Researcher: The target is a bacterial PIN domain ribonuclease of the VapC toxin family: MIVLDTHTLLWWIDASAPLPVKATKIIKQAIQKKSLYISAMSFWEIAMLHKKGRLALSLEIHTWVEKVLLLPSLHIIDPTPSILINSLQLQGLSPDPADRIIVATALKLGFPLVTKDQAITSSGVVKTIWD

The starting nanobody, numbered sequentially like the target, is: QVQLQESGGGLVQPGGSLRLSCAASGTIDGFNQMGWYRQAPGKERELVASIFADLFIKYAESVEGRFTISRDNVKNTLYLQMNSLKPEDTAMYYCRDRFDDSWGQGTQVTVSS

Modelled complex:
């Protein structure tokens, strides 16, 4: 049972992206157990990066999201009021709202976060998986 | 463990067409991410085309509009239709299953007059 951060979601879908063997195996195991999770905040991040011209998608953004939602075994977690409040109370994380909400989601679920982000990993706030 | 076998390579004139096939033996899960890669002599292996869950297809810029990836999930076979071939397309072509980190042995494509 795992949560993906936004970049890991993008790298999972993009075959040309470097995804380590350990992250790939954990994602495959989570898919087979129907226990792969993302925060809905990841879609906000993707839309923001796309609007700024910093992220190219293979499809028009609404179509891209519709196809992501068709992926079996992927669960979308909406930020509840408690997730939002708890995200602001996390110590040792950057002030980035998306990072905080994603980490708070993983903590509420009790699942590790699959992320390359060294600032999140070194914070020790949440268990992380990469390589 | 998925085993992969490519076929359909050969010698072709510029402007010609080839269709590569990659037969998979064994069970592939529903999130099977597969792709075609190529390696020209003295070059690094590069992604040519990929297909993920029959929902996301990506092409290298150099082949877009000329190549078409497709998959027959009943036969567990991946295809690459290559049209309007150029000498620059000469390479060994490999099939890959990303989640099993499985590669085929490759099939040679040579585009020469």
């Amino acid at each position: 049972m795992i949560v993906l951060d936004t970049h890991t979601l993008l790298w999972w879908i993009d075959a040309s992206a470097p995804l380590p063997v350990k992250a790939t195996k954990i994602i495959k195991q989570a898919i087979q157990k129907k226990s792969l999770y993302i925060s809905a905040m990841s879609f906000w991040e993707i839309a923001m990066l796309h609007k700024k011209g910093r992220l190219a998608l293979s499809l028009e953004i609404h179509t891209w999201v519709e196809k992501v939602l068709l992926l079996p075994s992927l669960h979308i977690i909406d930020p509840t009021p408690s997730i939002l409040i708890n995200s602001l109370q996390l110590q040792g994380l950057s002030p980035d709202p998306a990072d905080r909400i994603i980490v708070a989601t993983a903590l509420k679920l009790g699942f590790p976060l699959v992320t390359k982000d060294q600032a999140i990993t070194s914070s020790g706030v949440v268990k992380t998986i990469w390589d | 463990q998925v085993q992969l076998q490519e076929s359909g390579g050969g010698l072709v004139q510029p402007g010609g067409s080839l269709r590569l096939s990659c037969a998979a033996s064994g069970t592939i899960d529903g999130f099977n991410q597969m792709g075609w890669y190529r390696q020209a002599p003295g070059k690094e292996r590069e992604l040519v085309a990929s297909i993920f869950a029959d929902l996301f297809i990506k092409y290298a810029e150099s082949v877009e509009g000329r190549f078409t990836i497709s998959r027959d999930n009943v036969k567990n076979t991946l295809y690459l239709q290559m049209n309007s071939l150029k000498p620059e397309d000469t390479a060994m072509y490999y099939c890959r299953d990303r989640f099993d980190d499985s590669w085929g042995q490759g099939t040679q494509v040579t585009v020469s007059s």

Modeller: Every structure and binding outcome here is a computational prediction, not a measurement.

Researcher: The first variant has arginine in place of the binder's Ser50, tryptophan in place of Phe52, serine in place of Phe56 and methionine in place of Phe99. On the target, Ser50 grazes Ala15, Phe52 meets Trp12, Ile13 and Leu71, Phe56 covers a patch around Trp64, and Phe99 meets Trp12, Thr24 and Lys28. Briefly, the effect on binding?

Modeller: They are predicted to impair it severely, leaving no reliable pose. Changing three hydrophobic anchors at once may disrupt the fit.

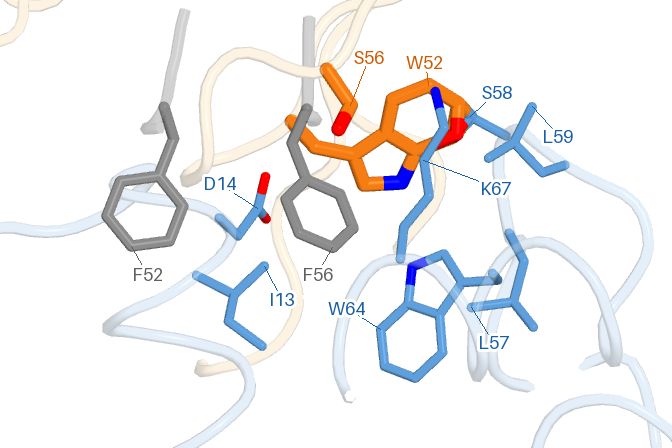
Serine in place of Phe56 and tryptophan in place of Phe52 near target Ile13 and Trp64, with old side chains gray, new ones orange and target residues blue. The close-ups each come from a single predicted structure, whose polar contacts are dashed; the text counts only contacts that most of the models share.

Researcher: Next come isoleucine in place of Gln33, methionine in place of Phe52, tyrosine in place of Leu55 and arginine in place of Phe56. Gln33 hydrogen-bonds to the target backbone at Trp12 and Ile13, while Leu55 rests on target Lys67, Leu70 and Leu71. What are these likely to do to binding?

Modeller: Likely diminish it greatly; no convincing complex emerges. Isoleucine's side chain cannot hydrogen-bond, and arginine brings charge to a largely oily patch, so either could contribute.

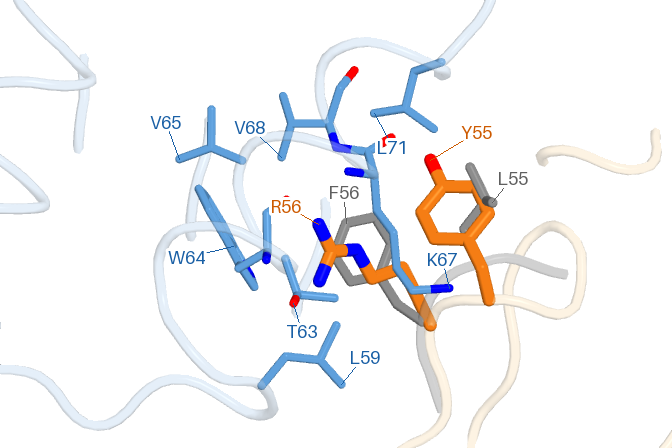
Arginine in place of Phe56 and tyrosine in place of Leu55, overlaid on the parent's pose near target Trp64 and Lys67.

Researcher: Take isoleucine in place of Leu55, histidine in place of Lys58, asparagine in place of Arg98 and leucine in place of Phe99. Lys58 forms a salt bridge with target Asp14, and Arg98 hydrogen-bonds to the target backbone at Trp11, Trp12, Asp14 and Ala17. How does binding change?

Modeller: It erodes in the prediction, and the pose is uncertain. The shorter histidine and asparagine may not reach those partners.

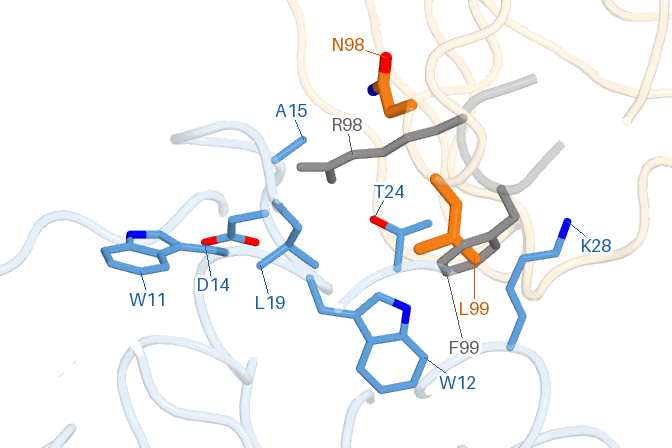
Asparagine in place of Arg98 and leucine in place of Phe99, near target Trp11, Trp12 and Lys28.

Researcher: Consider histidine in place of Phe52, isoleucine in place of Leu55, arginine in place of Ile57 and tyrosine in place of Arg98. Only Ile57 lacks a steady target contact. Does this undermine the parent sequence?

Modeller: Yes, predicted binding falls sharply, with no dependable pose. Polar histidine may suit the hydrophobic site of Phe52 poorly, but no swap is isolated.

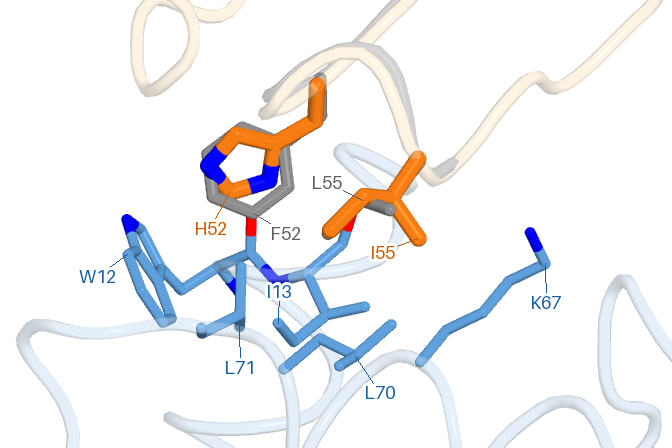
Histidine in place of Phe52 and isoleucine in place of Leu55, near target Ile13 and Leu71.

Researcher: Is binding worse or better with serine in place of Asp29, aspartate in place of Leu55, tyrosine in place of Phe56 and isoleucine in place of Phe99? Asp29 only brushes target Gln32; the others make the hydrophobic contacts already described.

Modeller: Much worse, most likely, and the binder finds no settled position. Aspartate and tyrosine's hydroxyl may be costly to bury against nonpolar surface.

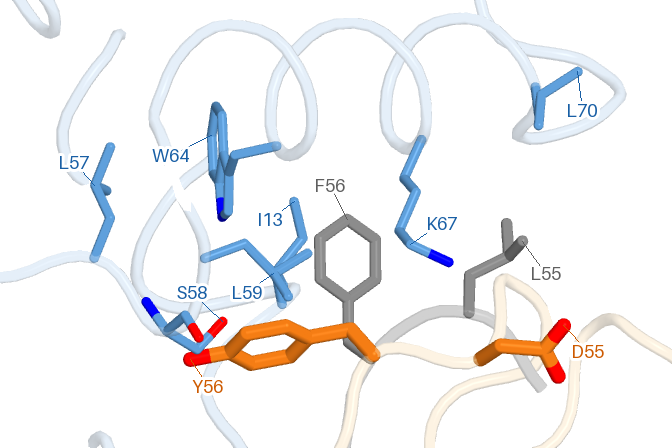
Tyrosine in place of Phe56 and aspartate in place of Leu55, overlaid on the parent's pose near target Trp64 and Leu70.

Researcher: Now asparagine in place of both Gln33, the backbone-binding residue in CDR1, and Ala53, which skims target Leu71 from CDR2. Briefly, the effect?

Modeller: They improve predicted binding, and this becomes the parent sequence. Asn33 keeps the hydrogen bond to target Ile13 but not Trp12, while Asn53 packs against Leu71. That fuller packing might help, though the swaps cannot be separated.

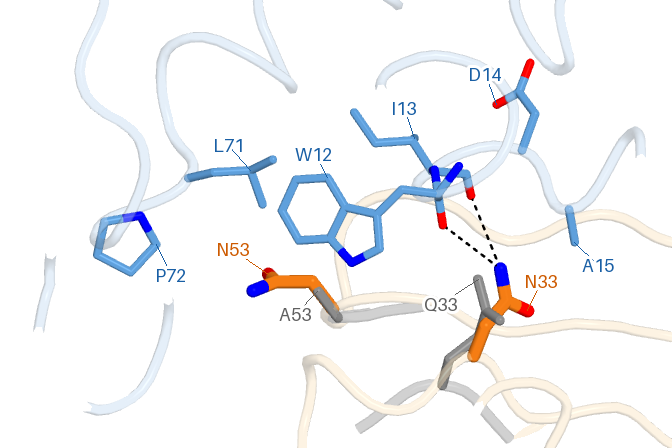
Asparagine in place of Gln33 and Ala53, near target Ile13 and Leu71.

Researcher: Next are isoleucine in place of Phe56, lysine in place of Arg98, isoleucine in place of Phe99 and phenylalanine in place of Asp100. Phe56 still covers the target's Trp64 patch, Arg98 now just rests on Ala15, Phe99 meets Trp12, Leu19 and Thr24, and Asp100 pairs with Lys28. What is likely to happen?

Modeller: Binding is likely to drop steeply, with no trustworthy pose. Losing both the salt bridge and the broad ring at 56 is a plausible cause.

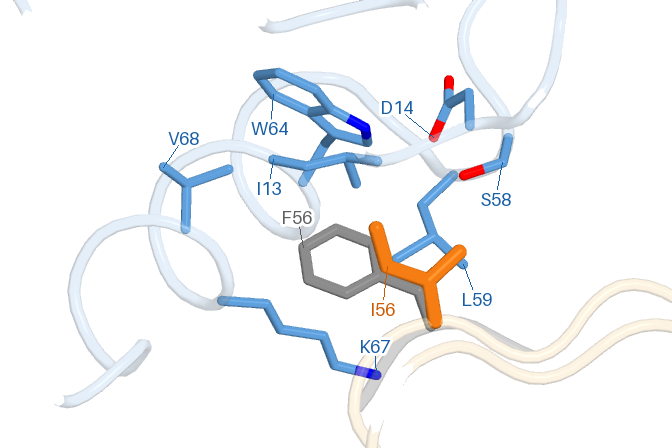
Isoleucine in place of Phe56, overlaid on the parent's pose near target Ile13, Trp64 and Val68.

Researcher: How does binding change with phenylalanine in place of Asn53 and tyrosine in place of Leu55? Asn53 touches target Leu71; Leu55 packs against Lys67 and Leu70, and its backbone hydrogen-bonds to Lys67.

Modeller: It weakens in the model. Phe53 adds contact with target Pro72, but Tyr55 loses Leu70 and the hydrogen bond. Elsewhere, binder Arg98 gains a bond to target Trp11, while binder Phe31 leaves Trp12. The larger rings may shift CDR2 out of position.

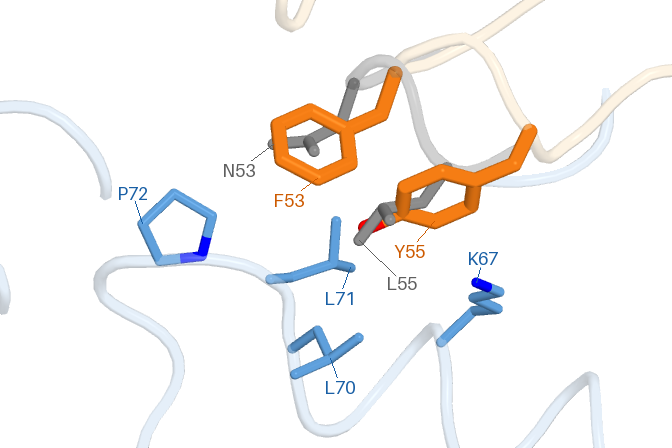
Tyrosine in place of Leu55 and phenylalanine in place of Asn53, near target Lys67, Leu70 and Pro72.

Researcher: Take leucine in place of Phe31, tyrosine in place of Asn32 and lysine in place of Asn53. On the target, Phe31 contacts Trp12, Ile31 and Pro72, Asn32 grazes Lys28, and Asn53 meets Leu71. Is the parent sequence undermined?

Modeller: Yes, binding is expected to suffer. With no credible pose, contacts cannot say which swap is responsible.

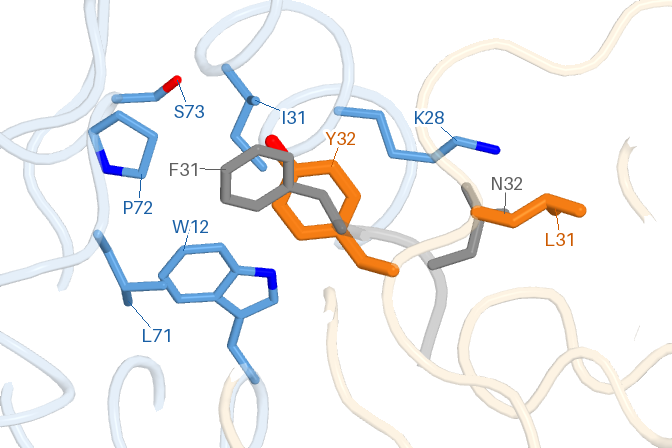
Leucine in place of Phe31 and tyrosine in place of Asn32, overlaid on the parent's pose near target Trp12 and Lys28.

Researcher: Worse or better with glutamine in place of Asn33, isoleucine in place of Phe52, alanine in place of Asn53 and leucine in place of Phe99? Asn33 bonds to target Ile13, both phenylalanines touch Trp12, and Phe52 and Asn53 touch Leu71.

Modeller: Worse, most likely. Gln33 loses the hydrogen bond, Ile52 retains only target Ile13, Ala53 hardly reaches Leu71, and Leu99 meets Thr24 and Lys28. Reduced packing on Trp12 may outweigh the contacts that binder Leu55 and Lys58 regain.

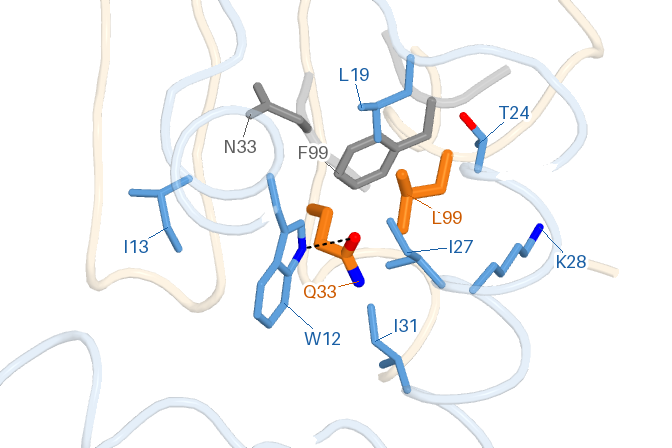
Leucine in place of Phe99 and glutamine in place of Asn33, near target Trp12, Ile13 and Lys28.

Researcher: Now serine in place of Asn32, tyrosine in place of both Leu55 and Phe56, and alanine in place of Phe99. Asn32 is marginal, while the others pack around target Leu70, Trp64 and Trp12 respectively. Briefly, the effect?

Modeller: They are predicted to impair binding heavily, and no clear pose forms. Alanine probably leaves a gap beside target Trp12, and the tyrosines may crowd the Lys67 helix.

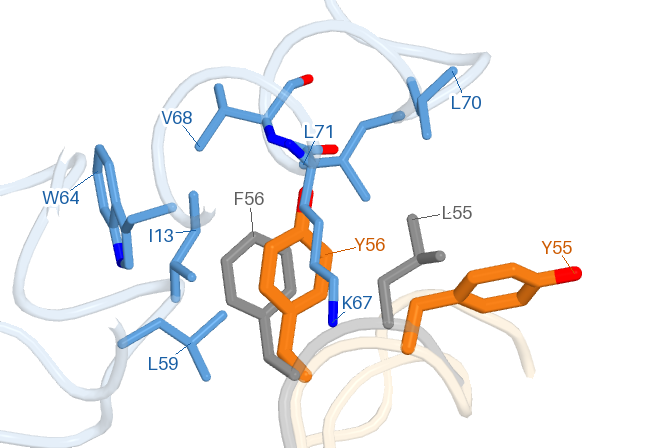
Tyrosine in place of Phe56 and Leu55, overlaid on the parent's pose near target Trp64, Lys67 and Leu70.

Researcher: What about leucine in place of Phe31, tyrosine in place of Arg98 and leucine in place of Phe99? Both phenylalanines lean on target Trp12, and Arg98 touches only Ala15. What are they likely to do?

Modeller: Likely enhance binding greatly, making this the parent sequence. Tyr98 hydrogen-bonds to the target backbone at Trp11 and Ala17 and packs against those residues, Trp12, Ala15 and Leu19. Leu31 adds a backbone hydrogen bond to target Trp12, and Leu99 meets Trp12, Thr24, Ile27 and Lys28.

Tyrosine offers both a ring and a hydroxyl, and the smaller leucines may let the loops settle closer. Each swap appeared earlier in a losing variant, so the benefit seems to depend on context.

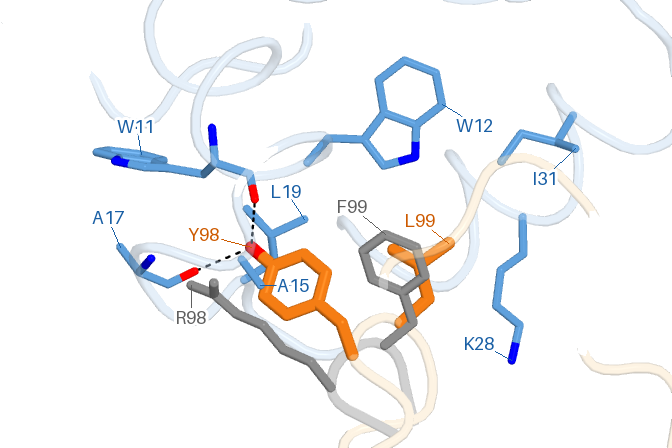
Tyrosine in place of Arg98 and leucine in place of Phe99, near target Trp11, Trp12, Ala17 and Lys28.

Researcher: Next are isoleucine in place of Gly30, serine in place of Asn32, alanine in place of Asn53 and asparagine in place of Asp101. Only Asn53 steadily touches the target, at Leu71. How does binding change?

Modeller: It gets a predicted boost, so all four carry into the parent sequence. Ala53 only skims target Leu71, binder Leu31 and Phe56 lose that contact, and the other new residues make no lasting contact. The contacts don't explain this gain.

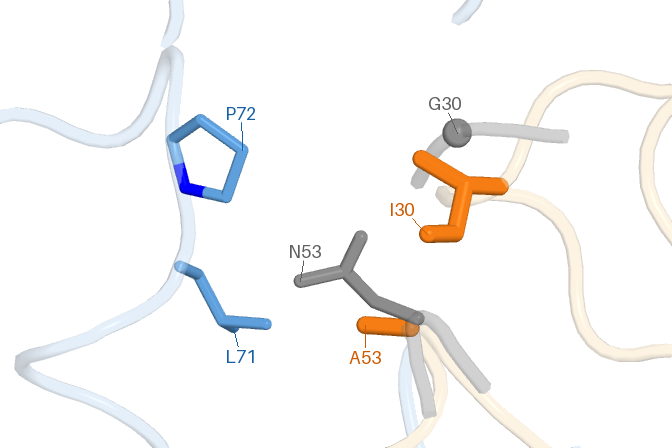
Alanine in place of Asn53 and isoleucine in place of Gly30, with target Leu71 and Pro72.

Researcher: Does tyrosine in place of Lys58, with glutamate in place of Leu99, undermine the parent sequence? Lys58 now hydrogen-bonds to the backbone of target Asp14, and Leu99 sits between Trp12 and the Ile27 helix.

Modeller: Yes, predicted binding is far poorer, without a reliable pose. Burying glutamate there is probably costly despite nearby target Lys28, though losing binder Lys58 may also matter.

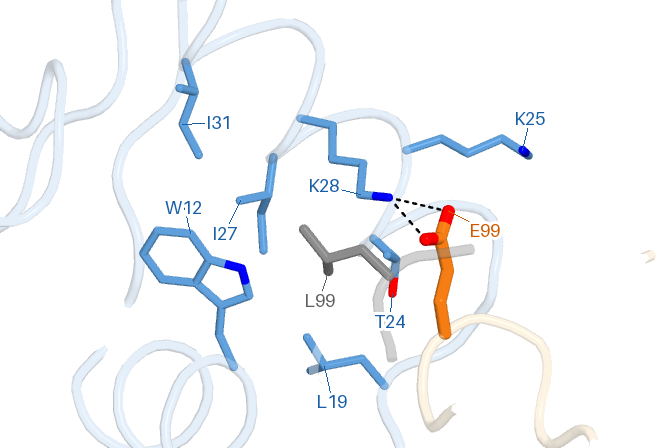
Glutamate in place of Leu99, near target Trp12, Ile27 and Lys28.

Researcher: Worse or better with glutamate in place of Leu55 and methionine in place of Tyr98? Leu55 holds target Lys67 and Leu70, and Tyr98 bonds to Trp11 and Ala17.

Modeller: Worse, most likely. Glu55 gains a salt bridge with target Lys67 but loses Leu70 and the backbone bond. Met98 only packs against target Trp11 and Ala15, and neighbouring contacts rearrange. The charge pair apparently cannot repay the lost packing and hydrogen bonds.

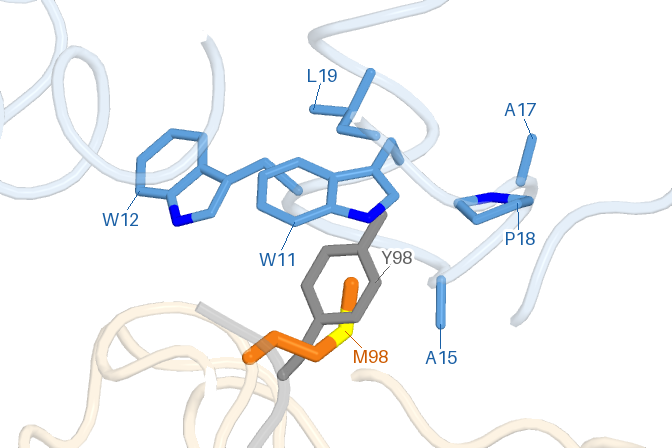
Methionine in place of Tyr98, near target Trp11, Ala15 and Ala17.

Researcher: Which design comes out best?

Modeller: The variant that introduced Ile30, confidently modelled and predicted to bind far better than the start: QVQLQESGGGLVQPGGSLRLSCAASGTIDILSNMGWYRQAPGKERELVASIFADLFIKYAESVEGRFTISRDNVKNTLYLQMNSLKPEDTAMYYCRDYLDNSWGQGTQVTVSS

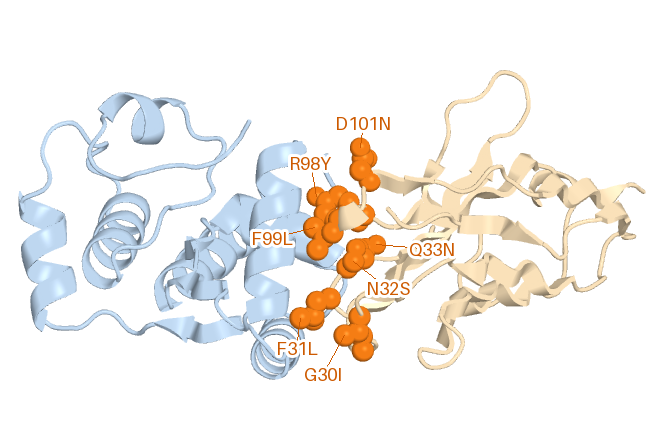
The final complex, with the target pale blue, the binder pale orange and side chains that differ from the start as orange spheres.

Researcher: What does this target want from a binder?

Modeller: The predictions favor hydrophobic packing edged with hydrogen bonds. Around target Trp12, they favor binder Leu31, Tyr98 and Leu99 together: compact aliphatic side chains plus a ring that can bond to backbone. In CDR2, they favor phenylalanines at 52 and 56 and leucine at 55, covering target Ile13 and the helix from Trp64 to Leu70. Binder Asn33 and Lys58 supply backbone hydrogen bonds to target Ile13 and Asp14, and binder Asp100 pairs with target Lys28.

They disfavor charge at binder positions 55, 56 and 99, and bulky rings at 55. Every variant altering 52, 55 or 56 fares worse, but swaps always come in groups, so these preferences remain inferences.